# Side-chain swaps in a minibinder against a Gcp-like protein

The target is a bacterial Gcp-like domain-containing protein.

Target sequence: MKNLIVDATRDKIFLTLIVSENIYTCTHENSKINFEKLMILINDFLKVNSSTLDQINIIYVNRGPGSFAGIRNSLATIKALFLTKKINYYCFSFEDFKGFKEVKYEEVPSLCEKFKIKKNLINPIYLS

Starting minibinder: VSTFDFNSLDDSALAKVVKKARKKNGGNPLSVIFDALRAVQMLLDGATAAELEAFADDLDDDDD

Folding the sequences together gives this model.
């Protein structure tokens, strides 16, 4: 069972892959080019870690607050993956995890379960 | 600063794009995903249903 966490809202693009008890990470600059090619970045990250999209059980995507371009492109990517491959997803925010501070990406799947985050719902938090 | 609304996306039109992208791209799943992503981005940028239909029709033209 493999879970992917995508966060394009912060000072970098963070990708985390959880394979059983193993955790793999990479980062990319938060730039327009990298936001637009996010699907390529994800596919390459999976390849380097001996994985494919077909092996991904669930994707967790940060819905904000944060970079508008990062939120837009990451949520559009997750929508496309659901439309084409039916990969279930959760859109989370660190603000959803009340009482938990400095949450690590590997903790996101269990916290989404704990806080009953809705499956397959895209609800971005826009900056104002 | 513009905003975007994923709740207003035309899922029926998007499903049509996916169907045609699968026919065009055969067994290449990345190409299908990129076509679907292009369509989602078009709708977020304000594309009309007619524009999306034209995009979808271009995907199907080589399948004769």
């Amino acid at each position: 069972m493999k879970n992917l966490i995508v966060d394009a809202t912060r000072d970098k693009i963070f990708l985390t892959l959880i394979v059983s008890e193993n955790i793999y990470t990479c980062t990319h600059e938060n730039s327009k080019i990298n936001f637009e090619k996010l699907m390529i970045l994800i596919n390459d990250f999976l390849k380097v870690n001996s994985s494919t999209l077909d092996q991904i059980n669930i994707i967790y995507v940060n819905r904000g607050p944060g970079s508008f371009a990062g939120i837009r492109n990451s949520l559009a990517t997750i929508k496309a993956l659901f439309l084409t491959k039916k990969i279930n997803y959760y859109c989370f925010s660190f603000e959803d995890f009340k009482g938990f501070k400095e949450v690590k990406y590997e903790e996101v799947p269990s916290l989404c379960e704990k806080f009953k985050i809705k499956k397959n719902l895209i609800n971005p938090i826009y900056l104002s | 600063v513009s905003t975007f609304d994923f709740n207003s996306l035309d899922d029926s039109a998007l499903a049509k794009v996916v169907k045609k992208a699968r026919k065009k791209n055969g067994g290449n799943p990345l190409s299908v995903i990129f076509d679907a992503l292009r369509a989602v981005q078009m709708l977020l940028d304000g594309a009309t249903a007619a524009e999306l239909e034209a995009f979808a029709d271009d995907l199907d033209d080589d399948d004769d």

All structures and effects on binding here come from a prediction model, and none is measured.

## Trial 1: F6M/P29F

Q: What does F6M/P29F do to the starting binder, the first template?

A: Predicted affinity decreases, and the template stays. In the binder's loop, M6 keeps the contacts of F6 with target L75, A76 and I122 and adds K79. On helix 2, F29 reaches target L53. However, binder F4 loses target F68 and I71 and its backbone hydrogen bond to Y126. Neither swap can be blamed alone.

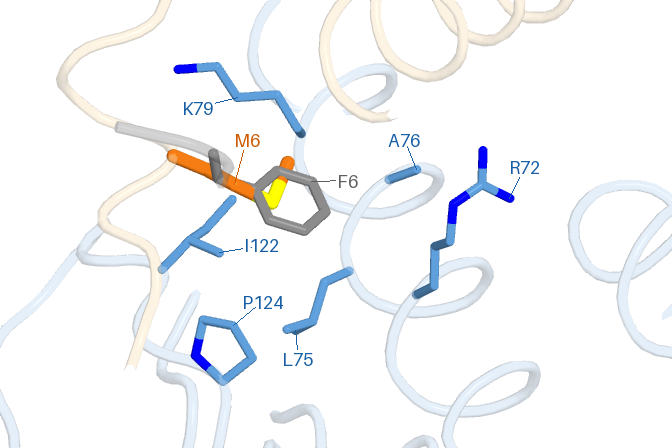
F6M near target L75, A76, K79 and I122, with the old side chain gray, the new one orange and target residues blue. These views use one predicted model apiece and draw its polar contacts as dashes; the discussion ignores those that don't recur across predictions.

## Trial 2: F6V/V32L/I33Q

Q: How does the binder fare with F6V/V32L/I33Q?

A: It ranks worse than the template. The smaller V6 retains only target I122, while L32 meets target T84 as valine does. Q33 hydrogen-bonds to target N43 but gives up T84 and K85. A polar bond probably cannot repay the nonpolar packing lost at binder positions 6 and 33.

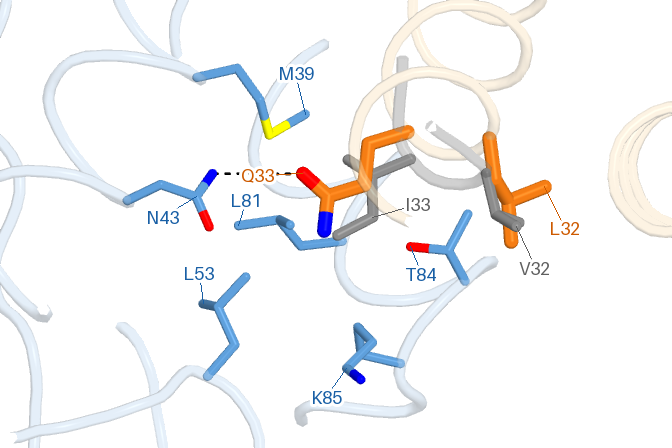
I33Q and V32L beside target M39, N43, L81, T84 and K85.

## Trial 3: P29D/F34L

Q: What follows from P29D/F34L, both on helix 2?

A: Predicted affinity increases, and this design becomes the template. Where proline only grazes target K85, D29 forms a salt bridge, despite the like charge of target D54 nearby. L34 keeps target M39 and trades I40 for E36. Binder L30 gains target M39, and binder L37 exchanges target A80 for F35 and E36. The charge pair, the repacking or both may be responsible.

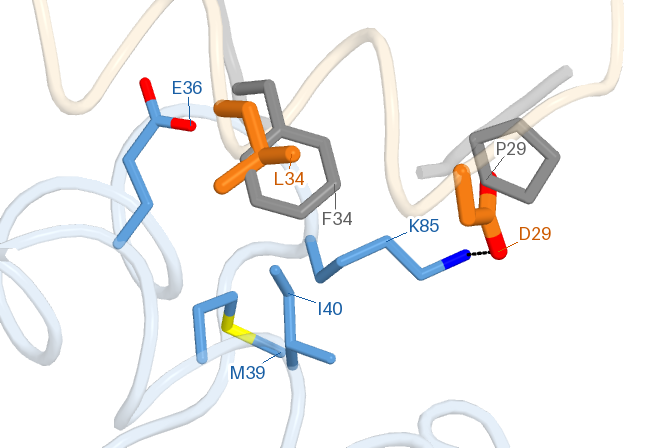
F34L and P29D with target E36, M39, I40 and K85.

## Trial 4: V32S/V40Q

Q: What happens when V32S/V40Q makes two helix 2 valines polar?

A: The design scores far below the template. S32 hardly reaches target T84. Q40 still lies against target A76 and K79, even hydrogen-bonding to the A76 backbone. Burying an amide strips it of water, and that cost, along with the thinner packing at position 32, may outweigh the new bond.

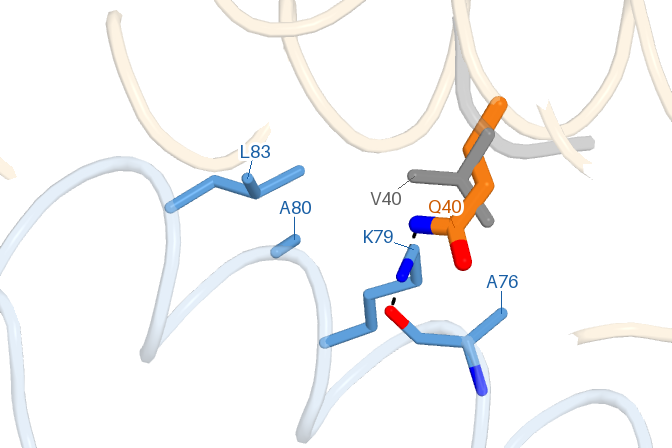
V40Q among target A76, K79, A80 and L83.

## Trial 5: S2A/D11E/V32I

Q: Where does S2A/D11E/V32I leave the binder?

A: Predicted affinity is about unchanged, so the template stays. E11, on helix 1, preserves the salt bridge to target K79, and I32 still rests on target T84. In the loop, A2 merely brushes target F68. Positions 11 and 32 appear to accept an extra carbon when their chemistry is conserved.

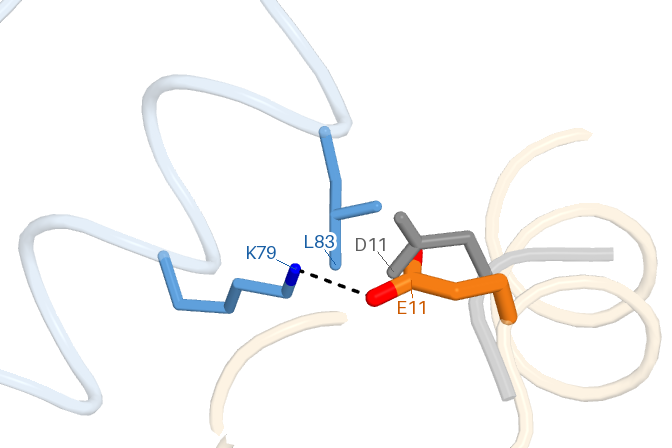
D11E next to target K79 and L83.

## Trial 6: V18F/R38E

Q: What is the effect of V18F/R38E, one swap on each helix?

A: The pair is expected to hurt greatly. Binder R38 lies against target F35 and forms a salt bridge with E36, whereas E38 sets one negative charge beside another. F18 keeps target L83 and T84, but binder R22 loses its hydrogen bond to the T84 backbone. Charge repulsion is a likely cause, and the bulky ring may contribute.

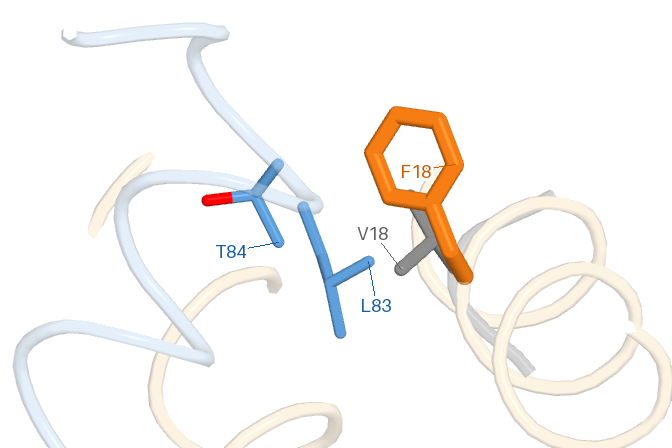
V18F alongside target L83 and T84.

## Trial 7: R38N/V40W

Q: How does R38N/V40W compare with the template?

A: It ranks far worse. The short, neutral N38 has no lasting hold on the target, so the salt bridge to target E36 is gone. W40 meets the same target residues as valine, A76 and K79, while binder A36 loses target A80. This suggests the large ring crowds the helix without finding new partners.

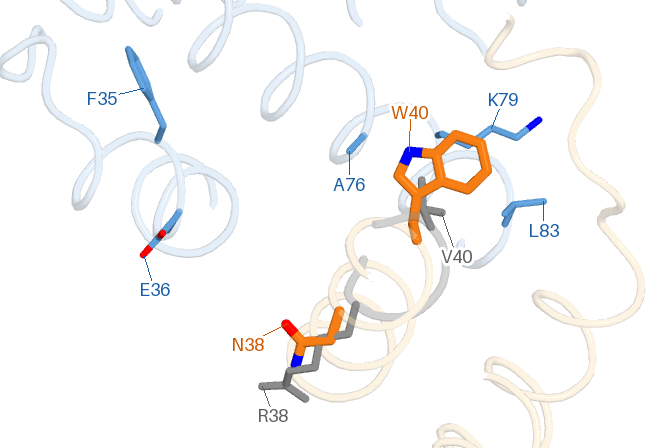
V40W and R38N with target F35, E36, A76 and K79.

## Trial 8: V40K/D45Q

Q: What comes of making helix 2 more positive with V40K/D45Q?

A: By the model, the design is far less likely to bind. Q45 cannot keep the salt bridge that D45 makes with target R72, and binder F4 also loses that arginine. K40 remains against target A76 and K79, where a partly buried positive charge is plausibly costly.

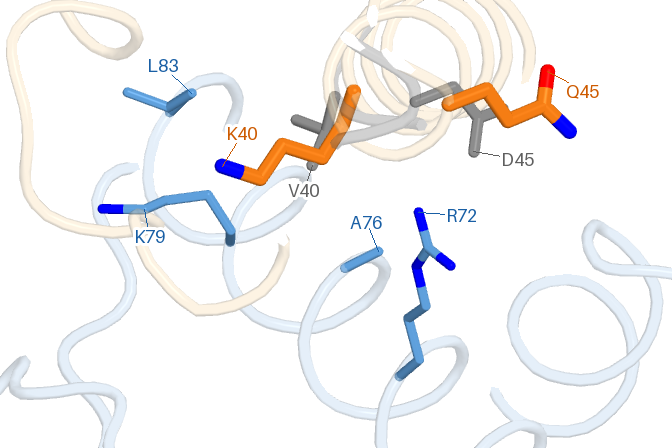
V40K and D45Q near target R72, A76 and K79.

## Trial 9: V18W/I33M/A36W

Q: What does the added bulk of V18W/I33M/A36W do?

A: Predicted affinity decreases. W18 keeps target L83 and T84, M33 adds target A80, and W36 spreads from target A80 to K79 and L83. The loop's contacts shift too, with binder F4 leaving target F68, R72 and Y126. The wider helix contacts do not explain the drop, though the tryptophans may disturb how the binder sits.

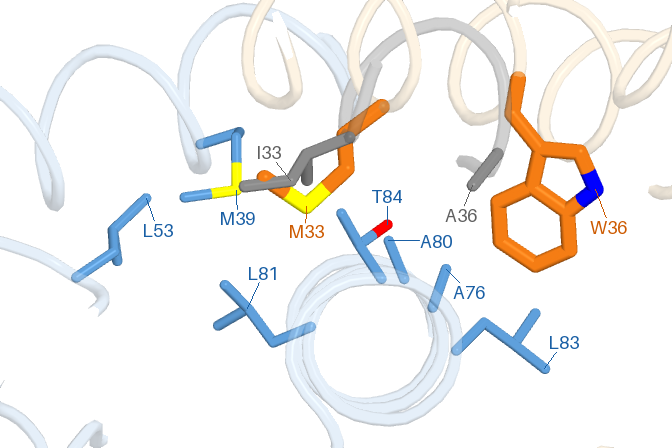
I33M and A36W amid target M39, A80, L81, L83 and T84.

## Trial 10: F4Y/L44R

Q: How does the model judge F4Y/L44R?

A: It scores below the template. Y4 loses the loop's contacts with target F68, R72, P124 and Y126. On helix 2, L44 leans on target R72. Its replacement does too and hydrogen-bonds to that residue's backbone, but it also brings two positive charges together, which may be the penalty.

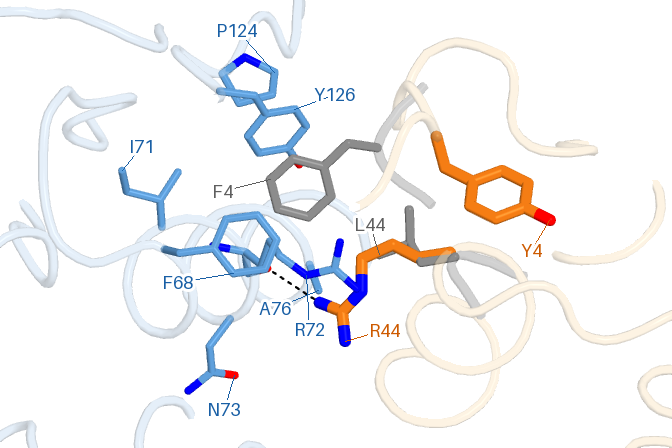
L44R and F4Y with target F68, R72, P124 and Y126.

## Trial 11: F6I/D29E/L30S

Q: What results from F6I/D29E/L30S?

A: Predicted affinity decreases sharply. I6 keeps target I122 but not L75 or A76. E29, although still acidic, loses the salt bridge to target K85, and S30 gives up the leucine's contacts with target M39 and N43. Neighbouring binder L34 also parts from target E36 and M39. Every swap removes something, so their shares are unclear.

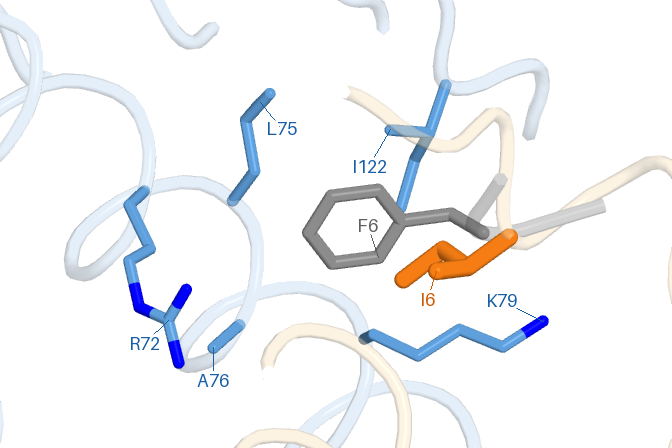
F6I close to target L75, A76 and I122.

## Trial 12: D11F/I33Y

Q: What do the aromatic swaps D11F/I33Y bring?

A: They are expected to hurt. F11 touches target K79 but cannot pair with its charge. Y33 keeps the isoleucine's partners and extends to target L53 and K85, while binder D29 loses its salt bridge to K85. The extra packing seems a poor exchange for the charge pairs at these lysines.

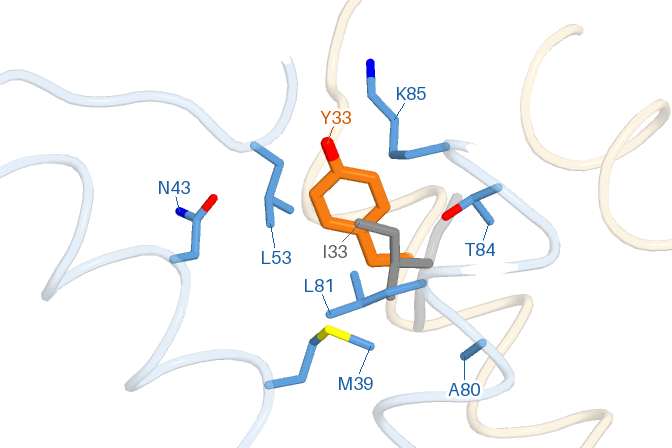
I33Y among target M39, L53, L81, T84 and K85.

## Trial 13: N7S/Q41N

Q: What happens when N7S/Q41N shortens two polar side chains?

A: The design ranks about level with the template, which stays. In the loop, N7 only skims target I122, so S7 has little to lose. On helix 2, N41 retains target F35 and the hydrogen bonds to R72 but drops the one to N73. That bond appears dispensable.

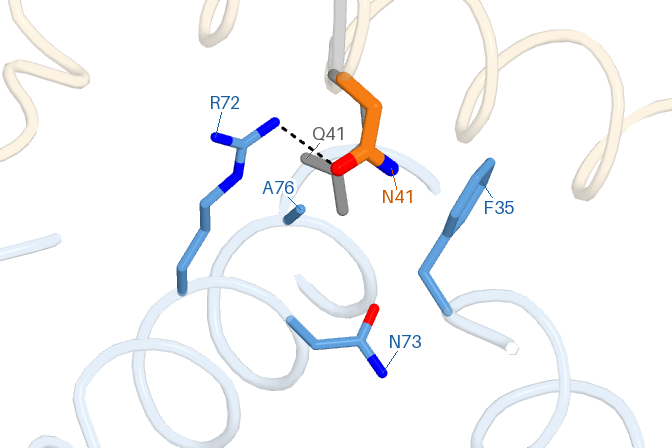
Q41N beside target F35, R72, N73 and A76.

## Trial 14: A36G/L37I/V40A

Q: How does A36G/L37I/V40A, in the middle of helix 2, turn out?

A: It scores far below the template. G36 scarcely meets target A80, and A40 loses target K79. I37 keeps target A76 but moves from F35 and E36 to M39 and T77, while binder R38 loses its salt bridge. The smaller side chains probably leave gaps, and glycine may also loosen the helix.

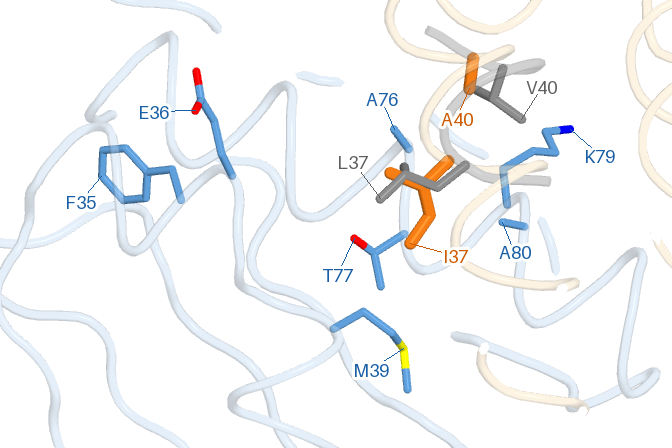
L37I and V40A with target F35, E36, M39, A76, T77 and K79.

## Trial 15: F4H/N7T/Q41M

Q: What is the outcome of F4H/N7T/Q41M?

A: By the model, the design is more likely to bind, and it becomes the template. M41 gives up hydrogen bonds to target R72 and N73 and lies against F35 and A76, a nonpolar patch that plausibly suits methionine. T7 remains at the fringe of target I122. H4 has no stable target contact, which suggests the F4 contacts are expendable and makes L44R the likelier culprit in trial 10. Q41M may drive the gain, but it is never tested alone.

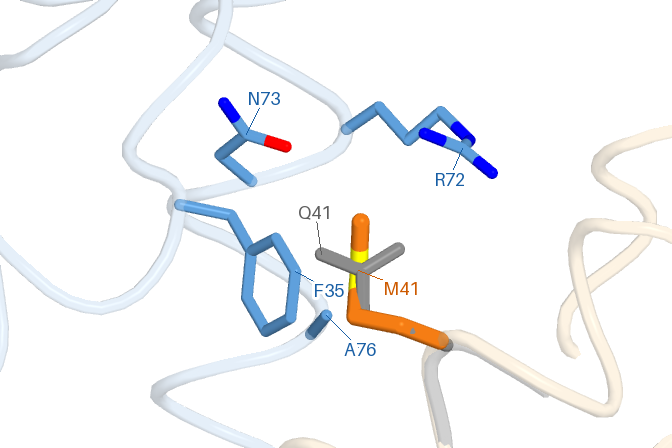
Q41M near target F35, R72, N73 and A76.

## Trial 16: V18F/R22H/L37F

Q: How does the new template respond to V18F/R22H/L37F?

A: Predicted affinity decreases steeply. H22, on helix 1, loses the arginine's hydrogen bond to the backbone of target T84. F18 finds no new partner, and F37 adds target T77 to F35, E36 and A76. Every trial with an aromatic residue at binder position 18 has so far ranked worse, hinting at limited room, although other swaps always accompany it.

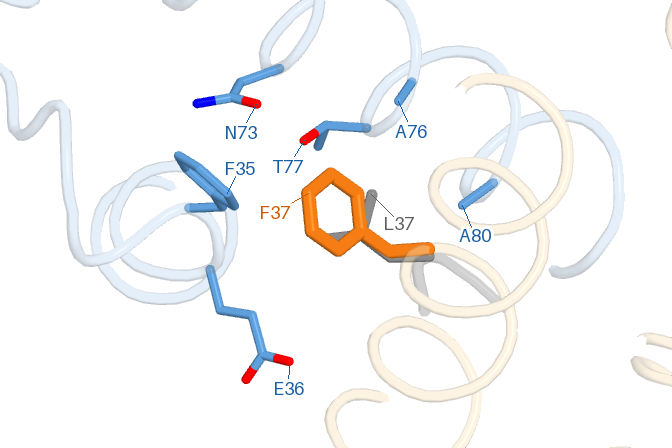
L37F surrounded by target F35, E36, A76 and T77.

## Trial 17: D11A/V40R

Q: What does D11A/V40R do around target K79?

A: The design ranks far worse. The model cannot place this binder reliably, so its contacts are unknown. In the template, D11 pairs with target K79 and V40 sits against target A76 and K79. Removing the acid while adding a long, positive side chain plausibly turns attraction into repulsion.

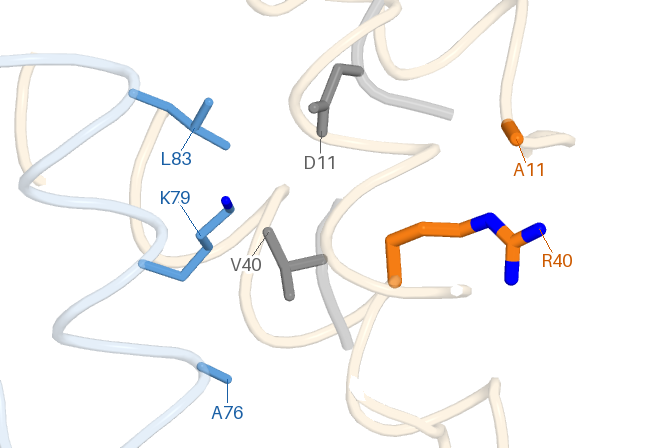
V40R and D11A with target A76, K79 and L83.

## Trial 18: S2A/A39G

Q: How does S2A/A39G affect the design?

A: It scores about the same, and the template is kept. Neither loop position 2 nor helix 2 position 39 engages the target consistently, before or after the swaps, which probably explains their tolerance.

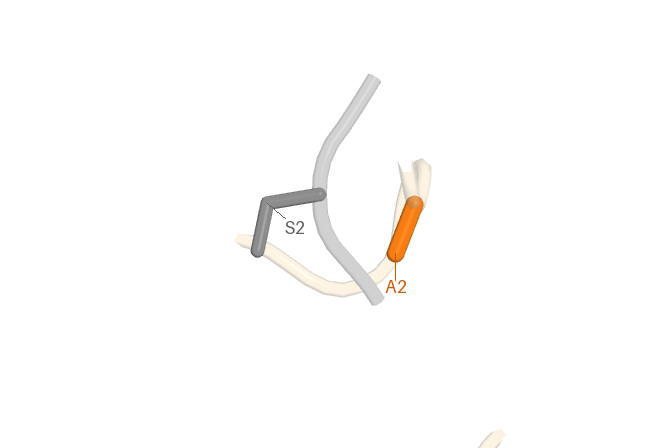
S2A, with no target residue near enough to be drawn.

## Trial 19: L30F/L34F/D45E

Q: What comes of enlarging helix 2 side chains with L30F/L34F/D45E?

A: The combination is expected to hurt, so the template stays. F30 adds target M39 to N43, and F34 adds target I40 to E36 and M39. E45 keeps its charge but loses the salt bridge to target R72. As at binder position 29, the length of the acid may matter, though the rings could share the blame.

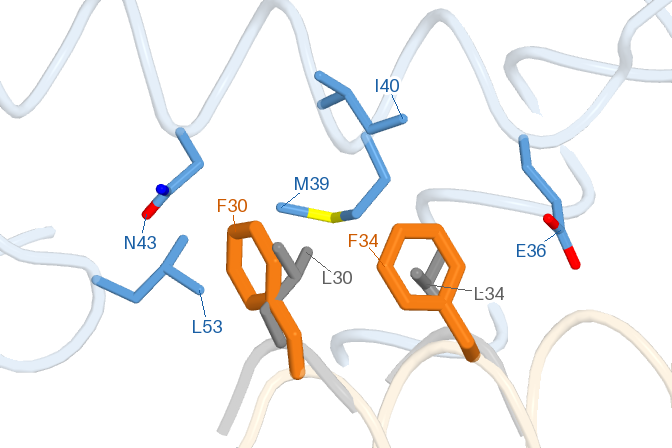
L34F and L30F beside target E36, M39, I40 and N43.

## The resulting design: F4H/N7T/P29D/F34L/Q41M

The best design is the template from trial 15, which also carries the swaps of trial 3. It ranks better than the start, and its interface is predicted with confidence.

Final sequence: VSTHDFTSLDDSALAKVVKKARKKNGGNDLSVILDALRAVMMLLDGATAAELEAFADDLDDDDD

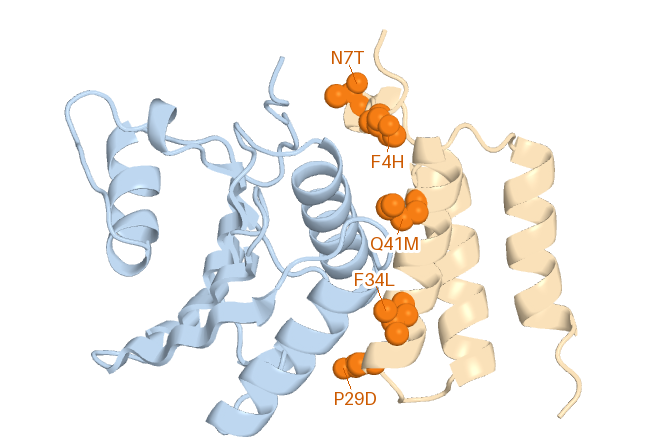
The whole final complex, with the target pale blue, the binder pale orange and the side chains that differ from the start as orange spheres.

## What this target wants from a binder

The predictions favor a helix 2 face of small and medium nonpolar side chains. Binder A36, L37, V40 and M41 cover the area around target F35, A76 and A80, while binder V32, I33 and L34 cover target M39, L81 and T84. On helix 1, L14 and V18 rest against target L83. In the loop, the predictions favor keeping F6 against target L75, A76 and I122.

They also favor complementary charges around this core: binder D11 with target K79, binder D29 with target K85, binder R38 with target E36, and binder D45 with target R72. Glutamate preserves the pair at position 11, but not in the designs that carry it at 29 or 45. Binder R22 adds a hydrogen bond to the target T84 backbone.

Because the swaps come in groups, the warnings are inferences. The predictions disfavor broken salt bridges, aromatic bulk at binder position 18, and arginine at 44 beside target R72. Above all, they favor leaving binder V40 alone, since every design that replaces it, whether with a polar, charged, larger or smaller residue, ranks far worse.